Designing an antibody Fv against 7,8-dihydroneopterin aldolase

The target is 7,8-dihydroneopterin aldolase, a folate biosynthesis enzyme, from Saprospiraceae. The site spans helices and adjoining loops, mixing charged and nonpolar side chains.

Target: MAKIKLDGMSFYAHHGYYTHERTRGNNYMVDVTVETNIDGAALDDDLHQTINYEIIYRICSDIMEEPCKLIETVAFRIAHEIKKTFPKLKNIVVVLHKIKPELGGPVQSAQIIYKLK

Starting design: VH: EVQLVESGGGLVQPGGSLRLSCAASGFDLDESGMVWVRQAPGKGLEWVAFIRSYSDKKYYADTMKGRFTISRDNSKNTLYLQMNSLRAEDTAVYYCTRRDPVTPIFDVWGQGTLVTVSS VL: DIQMTQSPSSLSASVGDRVTITCSASSSIVLVYWYQQKPGKSPKPWIYRTSVLASGVPSRFSGSGSGTDFTLTISSLQPEDFATYYCQHNDKGTMTFGQGTKVEIK

Backbone model:
Amino acid sequence: MAKIKLDGMSFYAHHGYYTHERTRGNNYMVDVTVETNIDGAALDDDLHQTINYEIIYRICSDIMEEPCKLIETVAFRIAHEIKKTFPKLKNIVVVLHKIKPELGGPVQSAQIIYKLK
Amino acid sequence: EVQLVESGGGLVQPGGSLRLSCAASGFDLDESGMVWVRQAPGKGLEWVAFIRSYSDKKYYADTMKGRFTISRDNSKNTLYLQMNSLRAEDTAVYYCTRRDPVTPIFDVWGQGTLVTVSS
Amino acid sequence: DIQMTQSPSSLSASVGDRVTITCSASSSIVLVYWYQQKPGKSPKPWIYRTSVLASGVPSRFSGSGSGTDFTLTISSLQPEDFATYYCQHNDKGTMTFGQGTKVEIK
Repeated sequence: MAKIKLDGMSFYAHHGYYTHERTRGNNYMVDVTVETNIDGAALDDDLHQTINYEIIYRICSDIMEEPCKLIETVAFRIAHEIKKTFPKLKNIVVVLHKIKPELGGPVQSAQIIYKLK
Repeated sequence: EVQLVESGGGLVQPGGSLRLSCAASGFDLDESGMVWVRQAPGKGLEWVAFIRSYSDKKYYADTMKGRFTISRDNSKNTLYLQMNSLRAEDTAVYYCTRRDPVTPIFDVWGQGTLVTVSS
Repeated sequence: DIQMTQSPSSLSASVGDRVTITCSASSSIVLVYWYQQKPGKSPKPWIYRTSVLASGVPSRFSGSGSGTDFTLTISSLQPEDFATYYCQHNDKGTMTFGQGTKVEIK
């Protein structure tokens, strides 16, 4: 079993509880970590035996493009859709960063870490 | 229990205007992206317009650009398609459908309303 | 915009036959969606993200493909599979359907 990451996927998106947040938008970053068996793909150098990173990116991109009120909902949706698309993946971890959130003072990011076994 | 019902179709002259309505029940229209798709008699599906959840961000197929306007009224839980400068080739069954925010497949469809553009 | 071309446009097959429908994109794409439409009815979601069956879709259906070429396969055609099948590209707010493949039971 190996851990595989798509790290630092950047999005400008319109999530937010308040209407002004959704109108203005914000910068987000997504990290995805999954566990899978890569022995066959590594031994045979075979793309068909490994995870298609483009599909994981597209799941993230599609979900990030549709506004939600809560970033927890976004992270939940990403993790569950990855699992549904690739049922054999284990220990899916999604980290969603809201960059420089409006909290009344300077904050580098607010993060939600969602884990799905 | 989740339903979409289109109305407002009918016979209209070339150059005329028509407004289609789509009443949503069983879900809050504002929570999902909403789409108009049309199908000419005996032909395939053709995307017309899309409006995103929680916003007025709108997208149109090139062939409808400038003539059609998608909108919604969240207080009535109703989606609209304003069609202007209608042409014979706009004759079709018009479906409203919900874009699932996760899978982006169109998961809920109405029964469609027929628009006929003819002299 | 991406154009989606389905092949064949129609086919007739017998119950129990293996049926394959192809969908070709005008340039490389990551994934496709499939819909089933029966005569006089609205389309139904059938396969999403190339290979994931929608709820209630029988396991005799499968989807595969990458790049420009994607397929929907019915391993053993049943009478209730008479329908038109549409592939779709759906990315960044733009959406394109293939022209459809009509499947008739011989």

All structures and binding outcomes here are computed, and none has been measured. Numbering is sequential along each chain. Binder residues carry VH or VL, and unprefixed residues belong to the target. Each mutant is made from, and compared with, the best so far, called the working design.

1. Q: Does VH V102T/P104G attach to the target better? A: No, it is predicted to attach about as before. VH T102 keeps valine's contacts with R77 and E81 but loses I63, and VH G104 gives up proline's contact with D62. Neither lost contact seems essential. The starting sequence remains the working design.

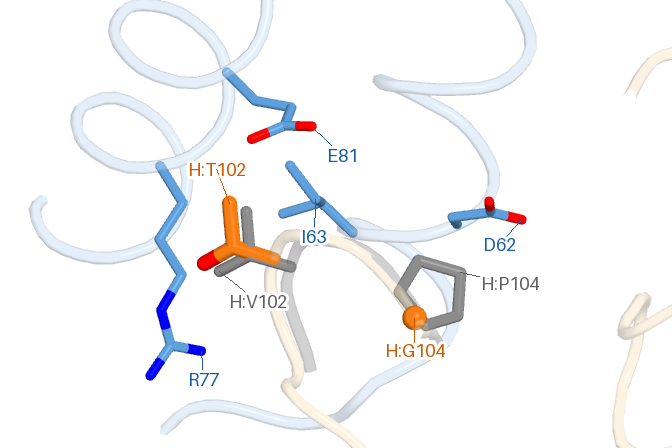
VH V102T/P104G near D62, I63, R77 and E81, with old side chains gray, new ones orange and target residues blue. In every panel, a dashed line is a polar contact in that particular model; the description keeps to bonds found in a majority of the models.

2. Q: What is the expected effect of VH R52A/VL R49T? A: It is expected to diminish binding greatly, and is dropped. VH R52 forms salt bridges with E65 and E66, while VL R49 pairs with D62 and E81 and lies against I59. Their short replacements hardly reach the target, and VL D91 loses its bridge to R58. Stripping two acidic patches of partners probably hurts, though neither swap is isolated.

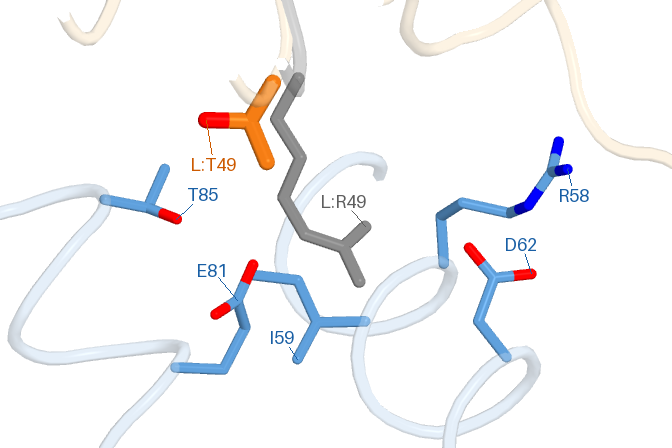
VL R49T with R58, I59, D62, E81 and T85.

3. Q: Does VH Y54L weaken or strengthen binding? A: It strengthens predicted binding, giving a new working design. Leucine keeps tyrosine's contacts with R22, P67 and K69, adds C68, and makes a backbone hydrogen bond to R22. VH E31 also gains a salt bridge with K69. Removing tyrosine may let the binder settle better against this surface.

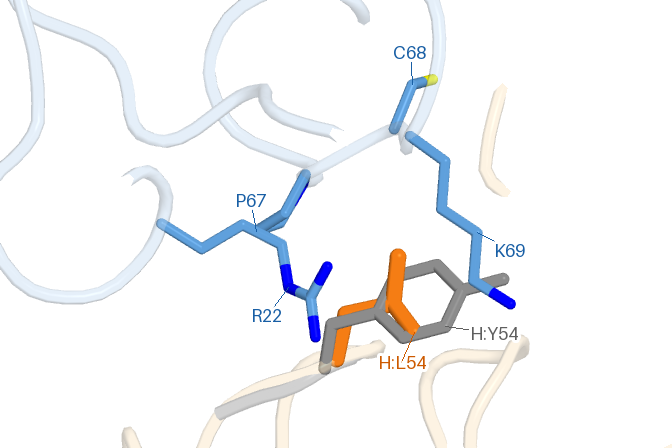
VH Y54L with R22, P67, C68 and K69.

4. Q: Is VH S55I/VL V52L a stronger or weaker binder than the working design? A: Stronger, as modelled, and both swaps carry forward. In CDR-H2, serine has no lasting contact, whereas VH I55 rests against H14, R22 and P67. VL L52 keeps T85 but loses K84. The added nonpolar packing plausibly helps, but the credit cannot be divided.

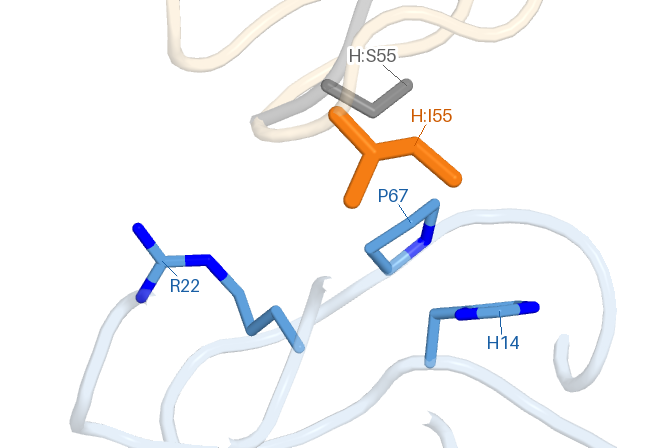
VH S55I with H14, R22 and P67.

5. Q: Does VH I55L/VL R49Y gain or lose affinity? A: Neither; predicted affinity is about unchanged, and the working design stands. VH L55 touches the same residues as isoleucine. VL Y49 loses arginine's salt bridges but still meets I59, reaches T85 and hydrogen-bonds to E81. A large polar side chain may therefore serve here without a charge.

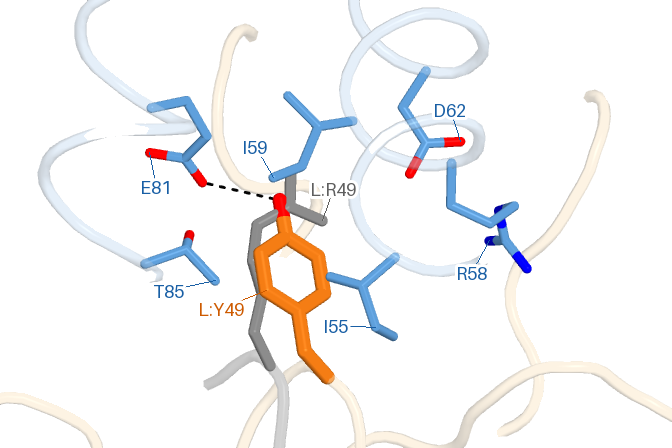
VL R49Y with I55, R58, I59, D62, E81 and T85.

6. Q: Is VL K92Y predicted to bind more strongly? A: No, it appears to bind more weakly and is set aside. Lysine and tyrosine both only graze E65, so the local contacts do not explain this. The cost may be indirect, since VH R52 loses its E66 salt bridge and its contact with P67.

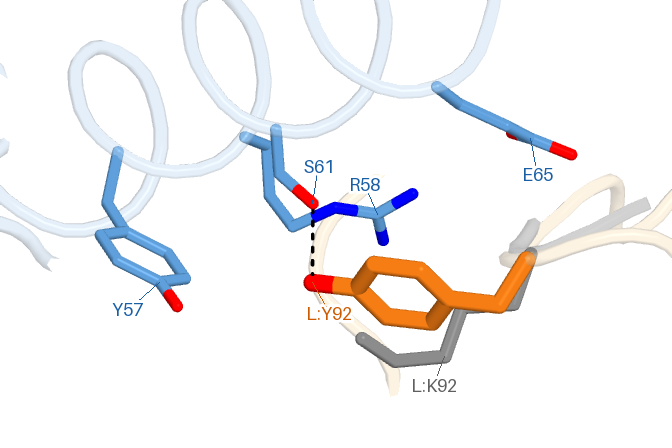
VL K92Y with Y57, R58, S61 and E65.

7. Q: After VL L31F, does the binder attach better? A: No, modelled attachment is about as before, and the swap is not kept. The larger ring in CDR-L1 retains I55 and R58 and adds I59, while VL L52 slips off T85. This helix face seems to accept extra bulk without rewarding it.

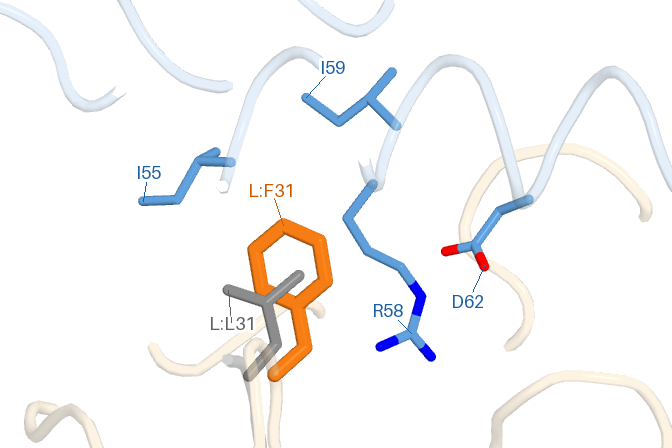
VL L31F with I55, R58, I59 and D62.

8. Q: What should VH R52K/VL R49P do to binding? A: The pair is expected to diminish it, and is discarded. VH K52 keeps the hydrogen bond to the E65 backbone but, despite its charge, loses the salt bridges. VL P49 no longer reaches I59, D62 or E81. As in mutant 2, both arginines go together, so their roles remain entangled.

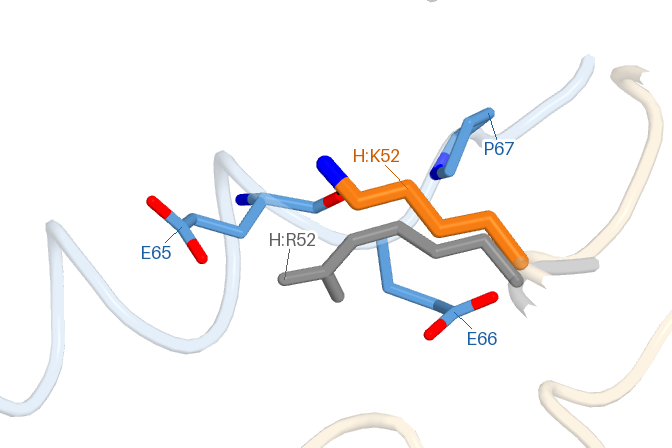
VH R52K with E65, E66 and P67.

9. Q: Does VH P101L/VL V30A weaken or strengthen binding? A: It weakens computed binding, so neither swap stays. VH L101 meets E66 and R77 just as proline does. VL A30 keeps E54 but trades I55 for R58, and VL N90 loses its backbone hydrogen bond to R58. Reduced nonpolar cover on I55 or a looser CDR-H3 could be responsible.

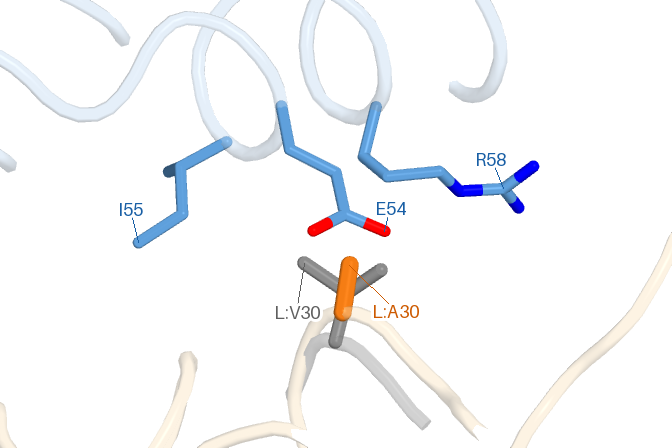
VL V30A with E54, I55 and R58.

10. Q: Is VH S53R/VL G93M a stronger or weaker binder? A: Weaker, by prediction, and it is dropped. VH S53 hydrogen-bonds to E66 through both backbone and side chain. Arginine loses those bonds and brings positive charge near R77. VL M93 loses glycine's faint touch on E65. The disturbed hydrogen bonding is a likely cause, though it is not isolated.

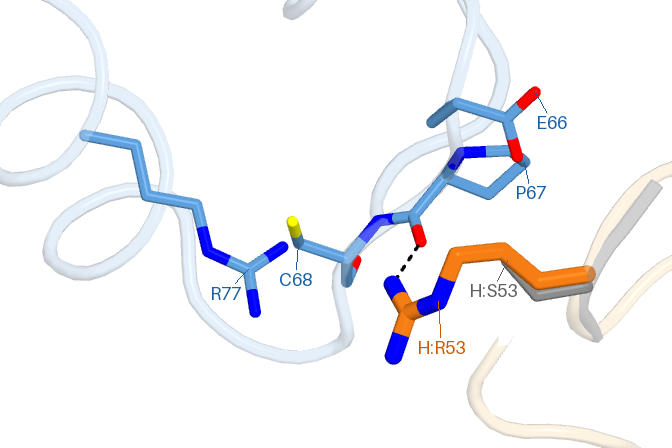
VH S53R with E66, P67, C68 and R77.

11. Q: Does VH P104R gain or lose affinity? A: It loses predicted affinity, so proline stays. Where proline only brushes D62, arginine forms salt bridges with D62 and E65. However, VL V30 loses E54, VL L31 loses I55, and VL N90 loses its bond to R58. The long side chain may gain its charge pairs at the expense of VL's fit on the helix.

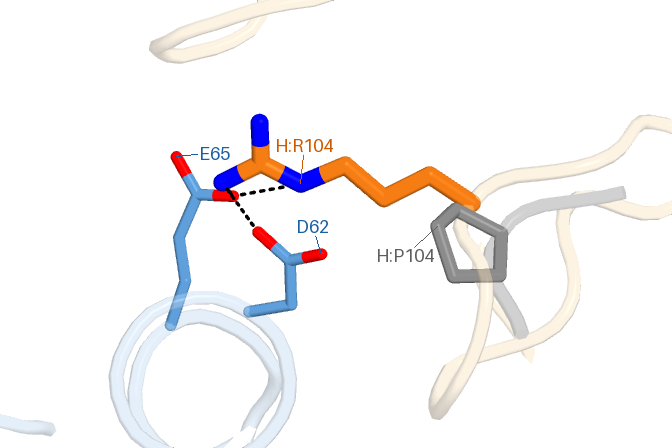
VH P104R with D62 and E65.

12. Q: Is VH V102S/VL S51W predicted to bind more strongly? A: Yes, it appears to, and it becomes the working design. VL S51 makes no stable contact, but tryptophan spans I55, T85 and F86. VH S102 keeps E81 while giving up I63 and R77. Covering a largely nonpolar patch with a broad ring probably helps, although neither swap is tested alone.

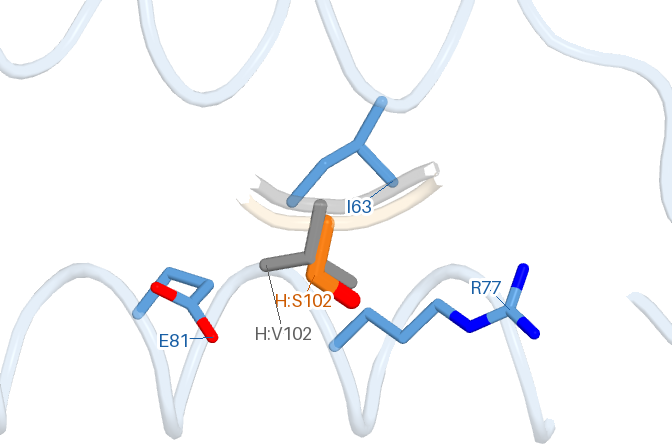
VH V102S with I63, R77 and E81.

13. Q: Does VL Y48H/D91Q attach better? A: No, it is modelled to attach about as before, and is not adopted. Framework position VL 48 only skims the target with either ring. VL Q91 still lies against R58 but loses both the salt bridge to it and the like-charge encounter with D62. Those changes may cancel.

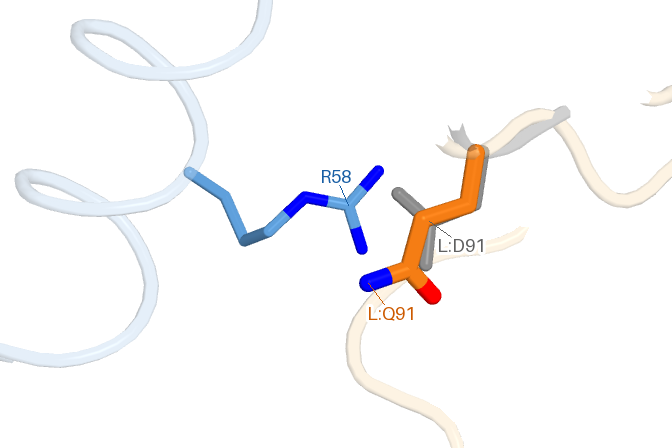
VL D91Q with R58.

14. Q: What effect is expected from VH R52L/L54F? A: Essentially none on predicted binding, so the working design stands. VH L52 rests on E66 and P67 without arginine's salt bridges, and VH F54 matches leucine's contacts. VH R52 thus seems replaceable, which points tentatively to VL 49 in mutants 2 and 8.

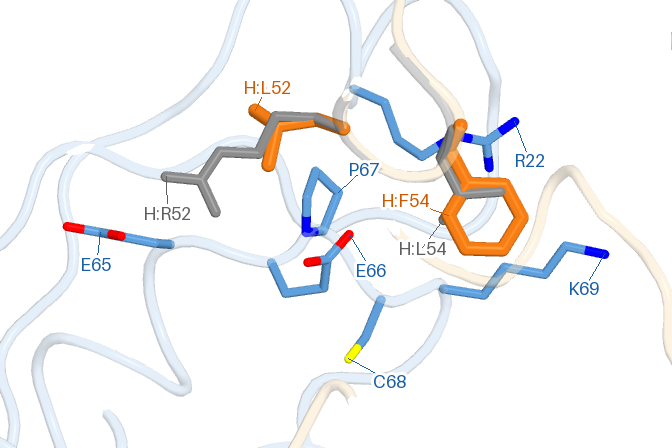
VH R52L/L54F with R22, E65, E66, P67, C68 and K69.

15. Q: Does VH L54G/VL L31F weaken or strengthen binding? A: Neither; computed binding is steady, and the swaps are not kept. VH G54 loses all of leucine's packing but makes a backbone hydrogen bond to R22. VL F31 again adds I59. Unless that compensates, the gain in mutant 3 may owe more to removing tyrosine than to adding leucine.

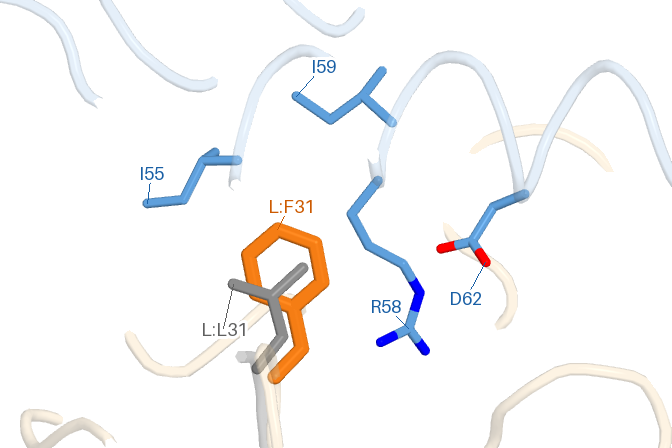
VL L31F with I55, R58, I59 and D62.

16. Q: Is VH R52Q/VL D91W a stronger or weaker binder? A: Neither; it is predicted to be on par with the working design, which stays. VH Q52 keeps P67 and the hydrogen bond to the E65 backbone, while VL W91 lies against R58 and S61. Both positions lose salt bridges, perhaps offset by the ring's packing and a new bridge from VH R99 to E65.

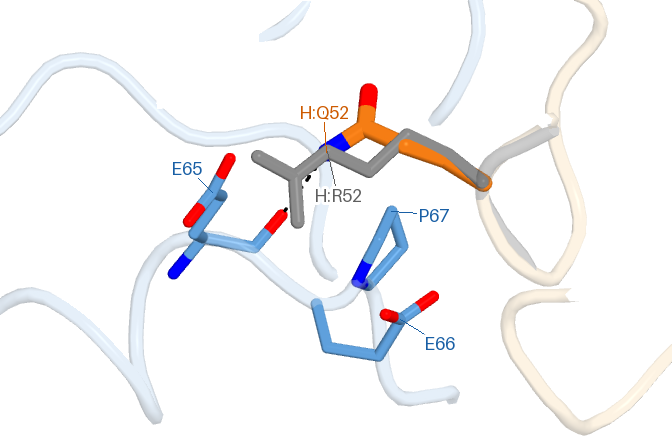
VH R52Q with E65, E66 and P67.

The best design overall is mutant 12, carrying VH Y54L/S55I/V102S and VL S51W/V52L. It is predicted to bind far better than the start, with a confidently modelled interface.

Final design: VH: EVQLVESGGGLVQPGGSLRLSCAASGFDLDESGMVWVRQAPGKGLEWVAFIRSLIDKKYYADTMKGRFTISRDNSKNTLYLQMNSLRAEDTAVYYCTRRDPSTPIFDVWGQGTLVTVSS VL: DIQMTQSPSSLSASVGDRVTITCSASSSIVLVYWYQQKPGKSPKPWIYRTWLLASGVPSRFSGSGSGTDFTLTISSLQPEDFATYYCQHNDKGTMTFGQGTKVEIK

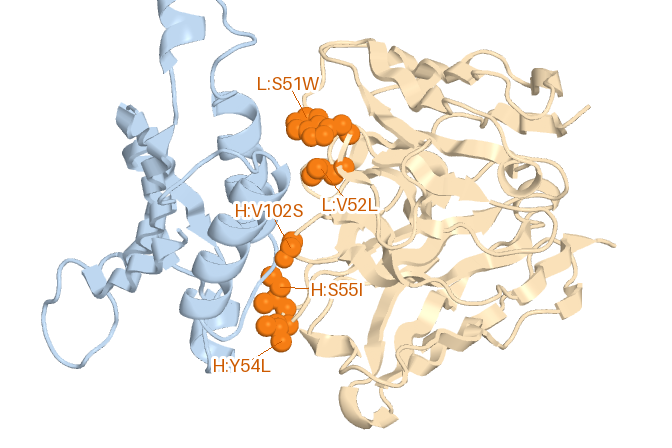
The final complex, with the target pale blue, the binder pale orange and side chains that differ from the start as orange spheres.

Against this target, the predictions favor added nonpolar packing on two patches: a branched aliphatic side chain at VH 55 against H14, R22 and P67, and tryptophan at VL 51 across I55, T85 and F86. Each arrives with a second swap, so its individual benefit is inferred. At VH 54 they favor leucine over tyrosine, with phenylalanine and glycine tolerated in paired swaps.

Elsewhere, they favor a small hydrogen-bonding residue at VH 53 for E66, and a long polar one, arginine or tyrosine, at VL 49 for I59 and E81. Nonpolar VL V30 and VL L31 cover the helix around I55 and R58, while the salt bridges of VH R52 and VL D91 appear negotiable.

The predictions argue against tyrosine at VL 92 and, on evidence from paired swaps, against short residues at VL 49, arginine at VH 53, and VH P101L/VL V30A. They also disfavor arginine at VH 104, where new salt bridges come with the loss of existing helix contacts.